# Designing a minibinder against a bacterial DUF2147 domain-containing protein

The target is a DUF2147 domain-containing protein from bacteria.

Target sequence: MIKSALTLSLGLLSLAAHAQMSPVGLWRSIDDESKQPKAEIRISQNAAGGLSGVVERSLQNNPNTEPNCNLCTDDRKDKPKIGMEIIRGGQQSDGKAVWEGGKILDPENGKNYSLRLTPIDGGKKLEVRGFIGAPILGRTQTWIRVQ

Starting binder sequence: EDEDEDEDEVENEEERKAVRVLIPELKELRAEDGDARPEDVLRRYGFSEKRLKDPAVRRVIRRLNRYLAENPQ

Predicted structure:
């Protein structure tokens, strides 16, 4: 009797996790090389399916960190990094849990990268691959779902 | 081997795509600093010194250096 109740509860949790095979949500970014958390990014999706990712808060504790994107060259130049839209565009590839065609800005160097997003680990993690032209010059980060 | 050559051709195509994106960036940087090198462009994209030695990255840099040799202005 108790075993059956626990099994049902675990099954419901599994279904909820699978329902989130999407880049939409709140994510904690982790730098691939330093392994340090950097920020919390909220990814949302418009009616046309395009993505938008906004930095909601910084997880870096260095008070000397430049708060503005002074190396940006577009509409984001000299704007605060917190609150900034760093992910723009992207569409789900045909029937796959992969989003491509968007861009991600690195506010530290002001450069935009082509972006591929892949939810993994049942939607608990997000593979974030930024690249220059083609994936051969790519770098992958794994972001952790916050909720 | 033919299979190995097919995989090399796919990697060459990815290298060409990366070069195509980087050439305008390299030209812009050299307009500011005539001594700028392909590595300087990649450093502006956040490439560490370790990554600049990665064989795949070195192949892209080699293609960019070839471009510079063929376009010496």
């Amino acid at each position: 009797m108790i075993k059956s109740a626990l099994t049902l509860s675990l099954g419901l949790l599994s279904l909820a996790a699978h329902a989130q095979m999407s880049p939409v949500g709140l994510w904690r970014s982790i730098d691939d090389e330093s392994k340090q958390p950097k920020a919390e990014i909220r990814i949302s999706q418009n009616a046309a399916g395009g993505l938008s990712g906004v930095v909601e808060r910084s997880l870096q504790n260095n008070p000397n960190t430049e708060p503005n994107c002074n190396l940006c060259t577009d509409d984001r130049k000299d704007k605060p990094k917190i609150g900034m839209e760093i992910i723009r565009g992207g569409q789900q590839s045909d029937g796959k849990a992969v989003w491509e065609g968007g861009k991600i800005l690195d506010p530290e160097n002001g450069k935009n990268y082509s972006l591929r997003l892949t939810p993994i680990d049942g939607g608990k993690k997000l593979e974030v691959r930024g690249f220059i032209g083609a994936p051969i010059l790519g770098r992958t980060q794994t972001w952790i779902r916050v909720q | 081997e033919d299979e190995d050559e097919d995989e090399d051709e796919v990697e060459n195509e990815e290298e060409r795509k990366a070069v195509r994106v980087l050439i305008p960036e390299l030209k812009e940087l050299r307009a500011e600093d005539g001594d700028a090198r392909p590595e300087d462009v990649l450093r502006r994209y956040g490439f560490s010194e370790k990554r600049l030695k990665d064989p795949a990255v070195r192949r892209v840099i080699r293609r960019l250096n070839r471009y510079l040799a063929e376009n010496p202005q």

All structures and effects on binding described here are computed predictions, not laboratory measurements.

Step 1. Glu11Asp, in the binder's first helix, is predicted to leave binding about the same. Glu11 only grazes the target's Ile136, and aspartate, which has the same charge but one methylene less, makes no lasting contact. So marginal a touch probably contributes little. The starting design remains the incumbent, the best design so far and the one on which the next substitution is made.

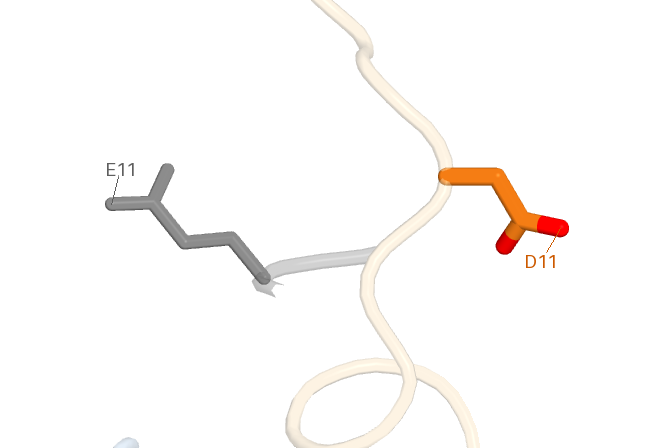
Glu11Asp, with the old binder laid onto the new pose, the old side chain gray and the new one orange; target residues, blue in close-ups, are too distant to be drawn here. Here and below, any dashes link polar atoms that lie close in one sampled model; the description keeps to bonds found in a majority of the models.

Step 2. Glu14Val, also in helix 1, is predicted to weaken binding. Glu14 rests against the target's Ala134 and Ile136 and hydrogen-bonds to the Ile136 backbone. Valine still touches both residues, but its side chain has no polar group, and the bond disappears. The binder's Lys17 also loses contact with Ala134. Either loss could contribute, and Glu14 stays.

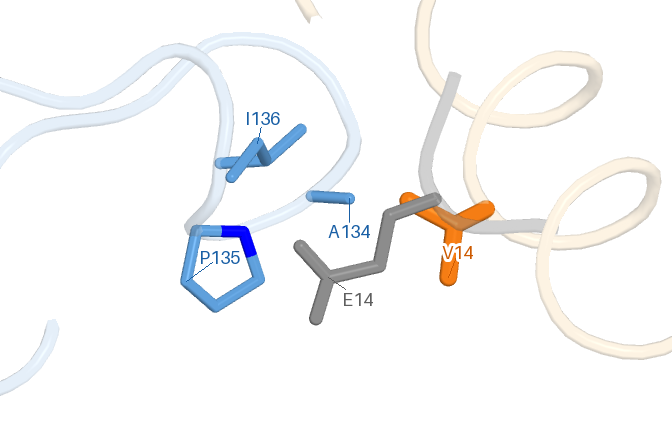
Glu14Val beside the target's Ala134, Pro135 and Ile136.

Step 3. Leu22Tyr, further along helix 1, brings a large predicted loss. Leu22 makes a hydrophobic contact with the target's Ile132, whereas the tyrosine variant cannot be placed on the target with confidence. A long, rigid phenol may fit poorly in a space suited to leucine, though there are no reliable new contacts to confirm this. The incumbent stands.

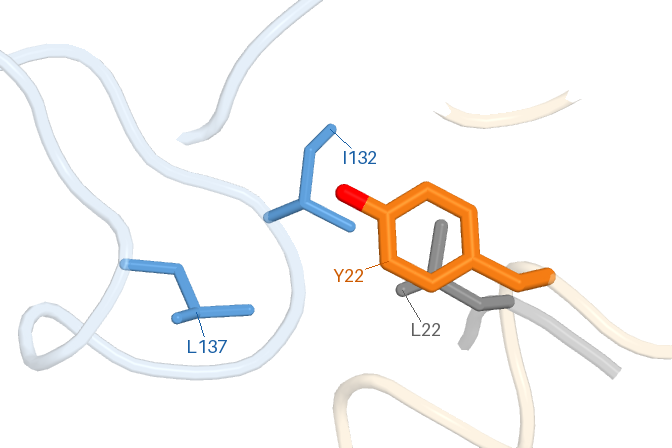
Leu22Tyr with the target's Ile132 and Leu137.

Step 4. In helix 2, Tyr45Gln is predicted to impair binding severely. Tyr45 lies against the target's Lys111, Tyr113 and Ile132, linking a strand to a loop, and makes a backbone hydrogen bond to Tyr113. With glutamine, no dependable binding arrangement emerges. Since glutamine could offer the same backbone bond, the missing aromatic surface is the likelier cause. The substitution is dropped.

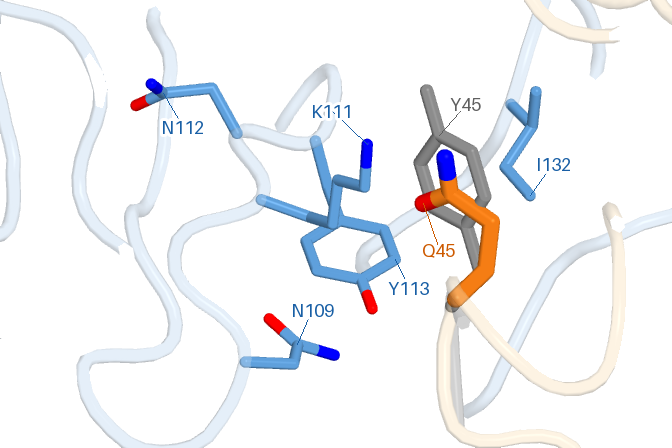
Tyr45Gln, laid onto the earlier design's pose, with the target's Asn109, Lys111, Asn112, Tyr113 and Ile132.

Step 5. Ala18Ser, in helix 1, is predicted to improve binding. Alanine touches the target's Leu137. Serine keeps that contact and adds a hydrogen bond to the backbone of the target's Ile132. Loops often leave backbone groups free for a partner, and a small hydroxyl appears to reach one here with little added bulk. The Ser18 design becomes the incumbent.

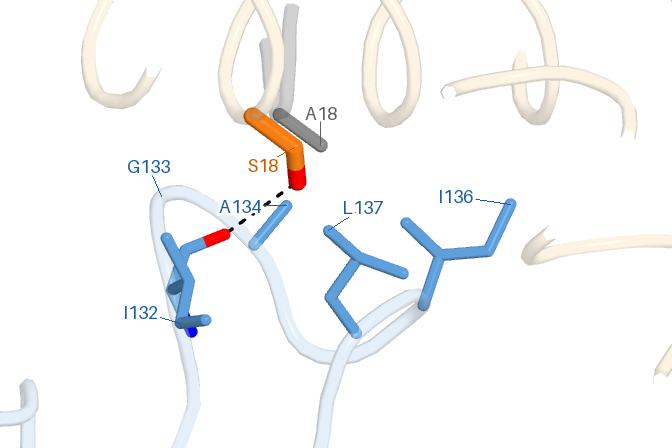
Ala18Ser among the target's Ile132, Gly133, Ala134, Ile136 and Leu137.

Step 6. Next door in helix 1, Lys17Asn gives a predicted loss. In the incumbent, Lys17 lies along the target's Gly133 and Ala134. Asparagine touches only Gly133, which the binder's Val21 now also meets. The result suggests that covering Ala134 is worth more than extra contact with the glycine. Lys17 is retained.

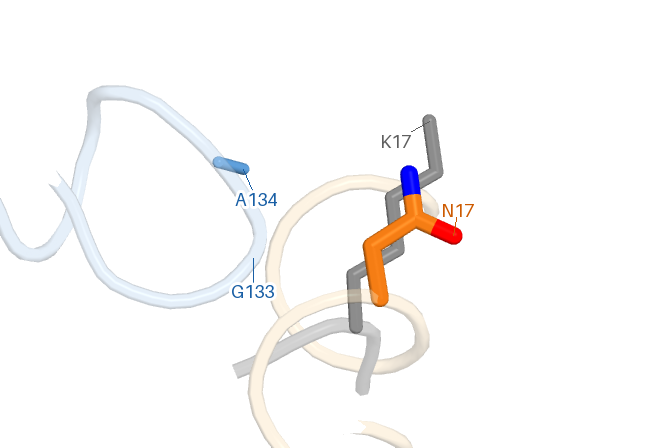
Lys17Asn next to the target's Gly133 and Ala134.

Step 7. Val60Leu, in helix 4, is predicted to be highly damaging. Val60 sits against the target's Leu137, and with leucine the binder's placement becomes uncertain. Both side chains are hydrophobic, but leucine is longer and branches further from the backbone, so it may crowd the target or the binder's own helices. Val60 stays.

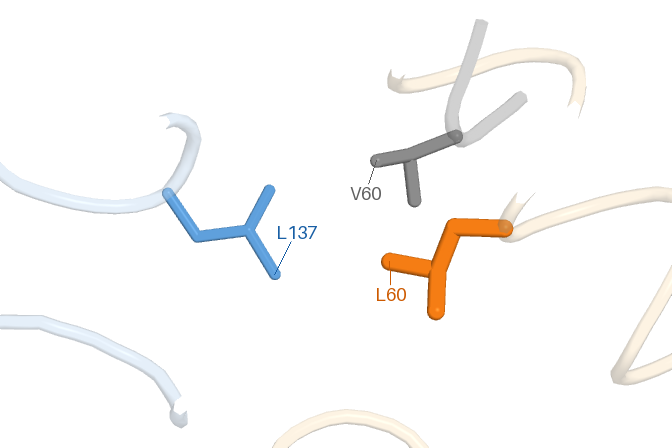
Val60Leu with the target's Leu137.

Step 8. The charge reversal Glu25Arg, in helix 1, is predicted to impair binding. Glu25 forms a salt bridge with the target's Lys111, while arginine, positive like lysine, finds no stable partner. The binder's Arg44 also loses its backbone hydrogen bond to the target's Asn109. Contacts appear elsewhere, from binder Ser18, Val21 and Arg51 to target Ala134, Gly133 and Arg139 respectively, but apparently fail to compensate. The incumbent is unchanged.

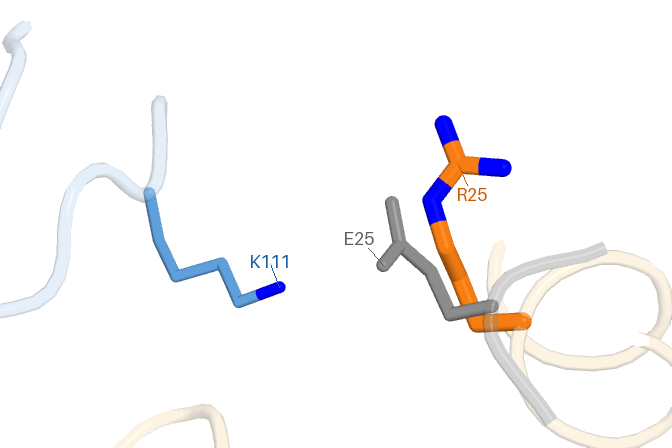
Glu25Arg with the target's Lys111.

Step 9. Tyr45Trp, in helix 2, is predicted to strengthen binding. Tryptophan preserves the contacts with the target's Lys111, Tyr113 and Ile132, along with the backbone hydrogen bond to Tyr113, and extends to Asn112. The binder's Arg51 also comes to rest against the target's Arg139. The broader indole ring plausibly helps by covering more of the target's strand. Trp45 joins Ser18 in the incumbent.

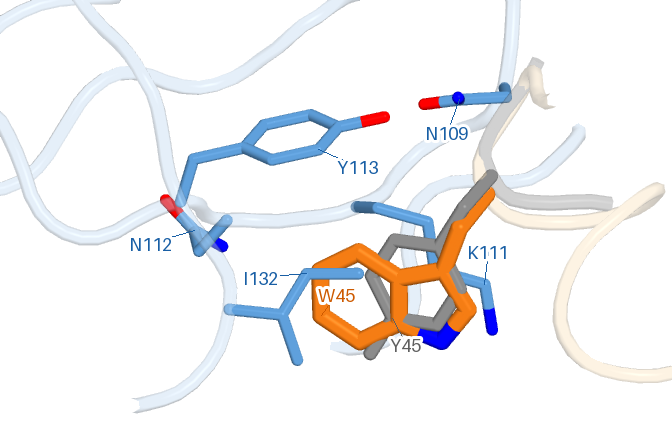
Tyr45Trp with the target's Asn109, Lys111, Asn112, Tyr113 and Ile132.

Step 10. Leu42Phe, about a turn earlier in helix 2, is predicted to weaken binding. Leu42 only brushes the target's Ile132. Phenylalanine reaches the target's Leu137, but the binder's loop residue Phe47 loses its own contact there. The new ring seems to displace a useful neighbor, which shows why a new contact must be weighed against changes around it. Leu42 is kept.

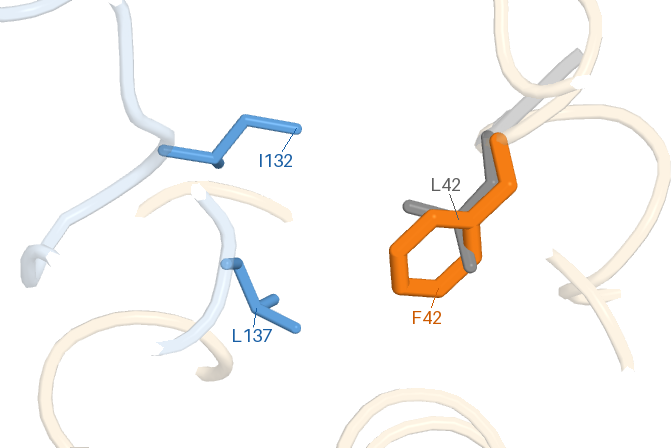
Leu42Phe near the target's Ile132 and Leu137.

Step 11. Back in helix 1, Glu25Tyr produces a predicted loss. Tyrosine exchanges the salt bridge to the target's Lys111 for contact with Ile132. In addition, the binder's Ser18 loses its hydrogen bond to the Ile132 backbone, and Trp45 no longer reaches the target's Asn112. The added hydrophobic contact looks like poor payment for these losses, and the substitution is not carried forward.

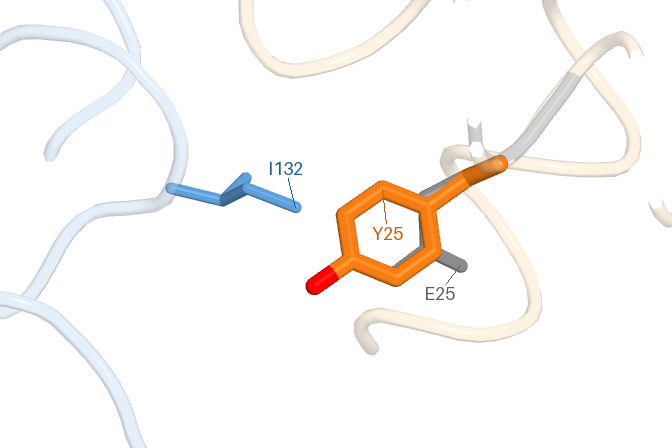
Glu25Tyr, with the old binder laid onto the new pose, beside the target's Ile132.

Step 12. At the same position, Glu25Ala is predicted to weaken binding greatly. A methyl group cannot form the salt bridge to the target's Lys111, and the variant has no trustworthy bound position. Arginine, tyrosine and alanine all give up that bridge and all fare worse, which points to the negative charge as important. The contacts do not explain why alanine fares worst. Glu25 stays.

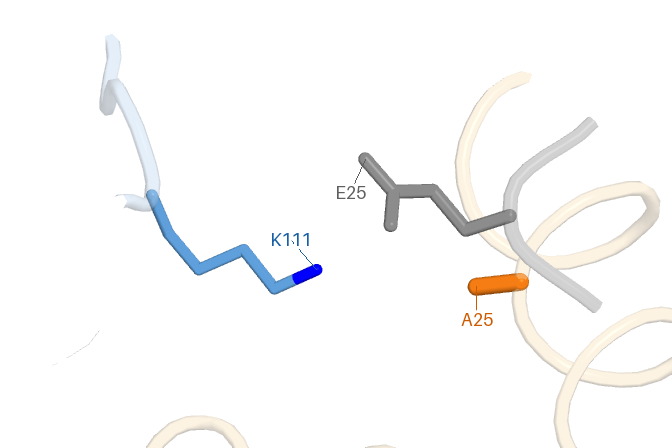
Glu25Ala with the target's Lys111.

Step 13. Leu22Phe, in helix 1, is predicted to be severely damaging. Where leucine meets the target's Ile132, phenylalanine leaves the geometry of the complex unresolved. Phenylalanine is tyrosine without the hydroxyl, so that polar group alone is unlikely to explain step 3. The bulk or flat shape of the ring is the more probable obstacle. The incumbent holds.

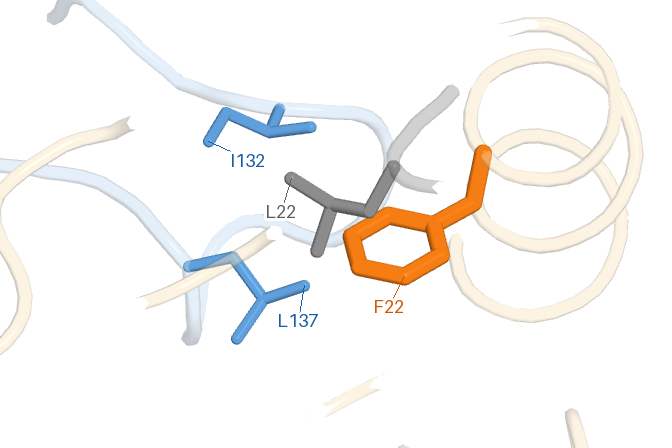
Leu22Phe with the target's Ile132 and Leu137.

Step 14. Val57Pro, in helix 4, yields a predicted gain. Valine and proline both touch the target's Leu137, so the contacts do not account for the difference. Proline restricts the backbone and can suit the first turn of a helix, so it might steady this segment, but that is conjecture. The incumbent now carries Ser18, Trp45 and Pro57.

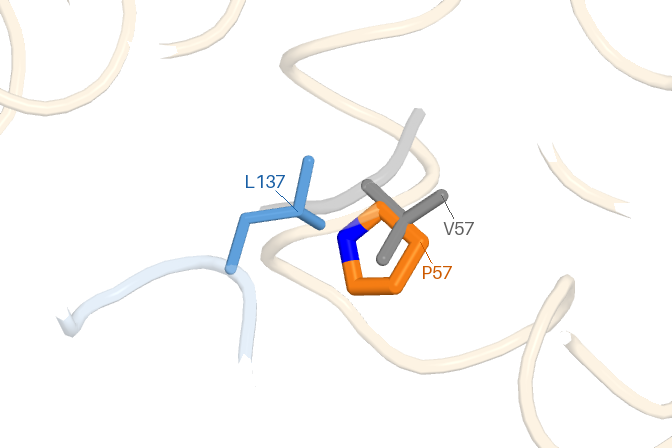
Val57Pro beside the target's Leu137.

Step 15. Glu14Phe, in helix 1, is predicted to impair binding. Phenylalanine keeps the contact with the target's Ala134 but loses both the packing against Ile136 and the hydrogen bond to its backbone. Valine also lacks that bond in step 2, suggesting that a nonpolar side chain, small or large, cannot replace glutamate's polar tip. Glu14 is retained.

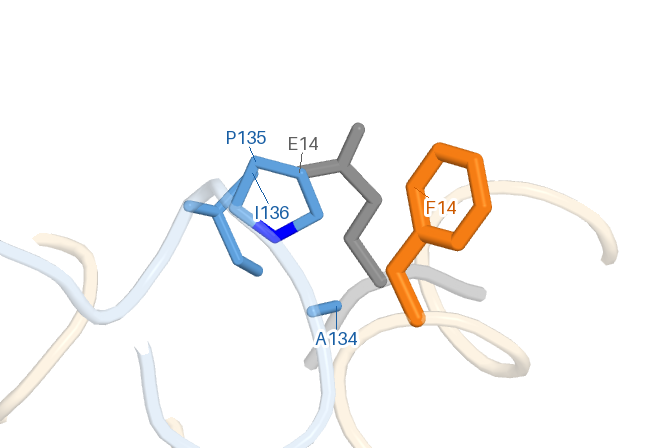
Glu14Phe with the target's Ala134, Pro135 and Ile136.

Step 16. With Trp45Asp, in helix 2, the predicted loss is large. Tryptophan spans the target's Lys111, Asn112, Tyr113 and Ile132, whereas the aspartate variant cannot be positioned reliably. An acid might look attractive near Lys111, but it offers little surface to bury. As with glutamine in step 4, removing the aromatic ring is the likely problem. Trp45 stays.

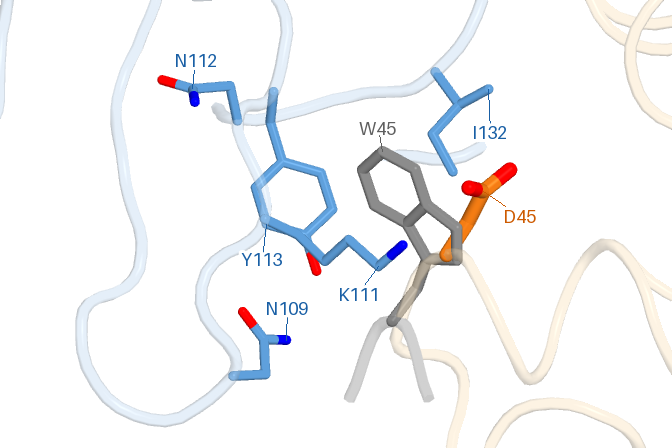
Trp45Asp with the target's Asn109, Lys111, Asn112, Tyr113 and Ile132.

Step 17. Leu22Ala, in helix 1, is predicted to impair binding sharply. No convincing complex is obtained. Alanine is probably too short to take over leucine's contact with the target's Ile132, and may leave a gap within the binder too. With both larger and smaller replacements faring badly, this position appears to need a close match in size and shape. Leu22 remains.

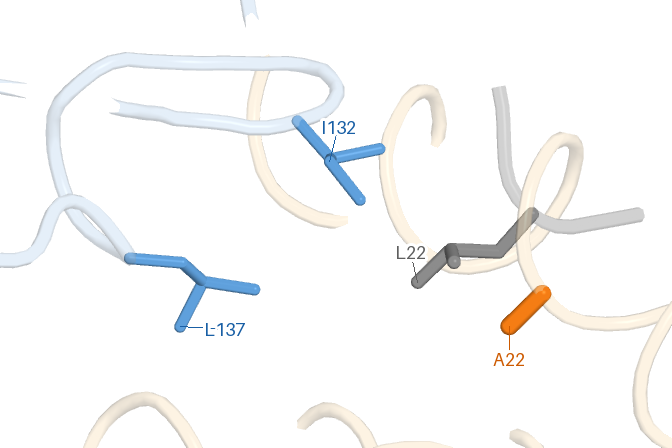
Leu22Ala with the target's Ile132 and Leu137.

Step 18. Lys17Thr, in helix 1, is predicted to be tolerated, with no clear change. In this incumbent, Lys17 touches only the target's Ala134. Threonine keeps that contact and adds Gly133, while the binder's Ser18 gains a hydrogen bond to the Ala134 backbone and Val21 also meets Gly133. Keeping Ala134 covered may be what separates threonine from asparagine in step 6. The extra contacts bring no evident benefit, and the incumbent keeps Lys17.

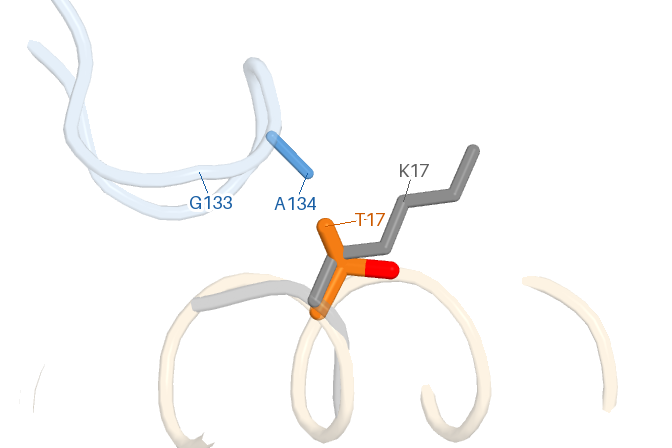
Lys17Thr next to the target's Gly133 and Ala134.

Step 19. Ala56Leu, in helix 4, is predicted to be damaging. Both residues touch the target's Ile136, but with leucine the binder's Glu14 loses its hydrogen bond to the Ile136 backbone. The larger side chain may nudge the target's loop out of alignment with helix 1. The same bond disappears in steps 2 and 15, which supports its importance. Ala56 is kept.

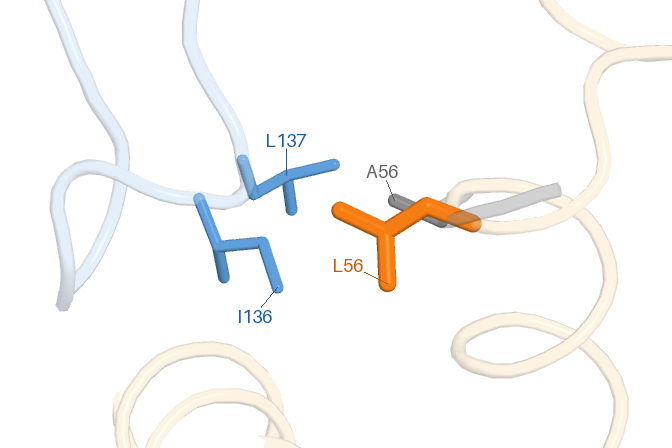
Ala56Leu with the target's Ile136 and Leu137.

The best design overall is the incumbent from step 14, combining Ala18Ser, Tyr45Trp and Val57Pro. It shows a large predicted gain over the starting design, and its interface is modelled with confidence.

Final binder sequence: EDEDEDEDEVENEEERKSVRVLIPELKELRAEDGDARPEDVLRRWGFSEKRLKDPAPRRVIRRLNRYLAENPQ

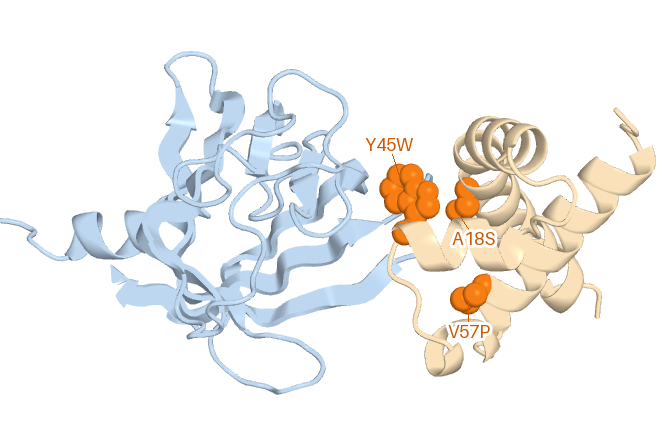
The whole final complex, with the target pale blue, the binder pale orange and the side chains from Ala18Ser, Tyr45Trp and Val57Pro as orange spheres.

Against this target, the predictions favor a closely fitted, mostly nonpolar surface around the loop from Ile132 to Leu137. The binder's Val21 and Leu22 meet the target's Ile132, its Phe47, Pro57 and Val60 gather around Leu137, and its Ala56 touches Ile136. Among the residues tried, leucine is preferred at binder positions 22 and 42, alanine at 56, proline at 57 and valine at 60. The loop's backbone calls for polar partners, supplied by glutamate at 14 and a small hydroxyl at 18. At 17, either lysine or threonine keeps the target's Ala134 covered.

On the target's strand from Lys111 to Tyr113, the predictions favor a broad aromatic side chain at binder position 45, with tryptophan ahead of tyrosine, and a negative charge at 25 to pair with Lys111. They argue against removing that charge, putting a smaller polar residue at 45, making 14 nonpolar, placing asparagine at 17, changing the size of Leu22, or adding bulk at 42, 56 or 60. A new contact is most promising when it leaves the existing hydrogen bonds, salt bridge and packing intact.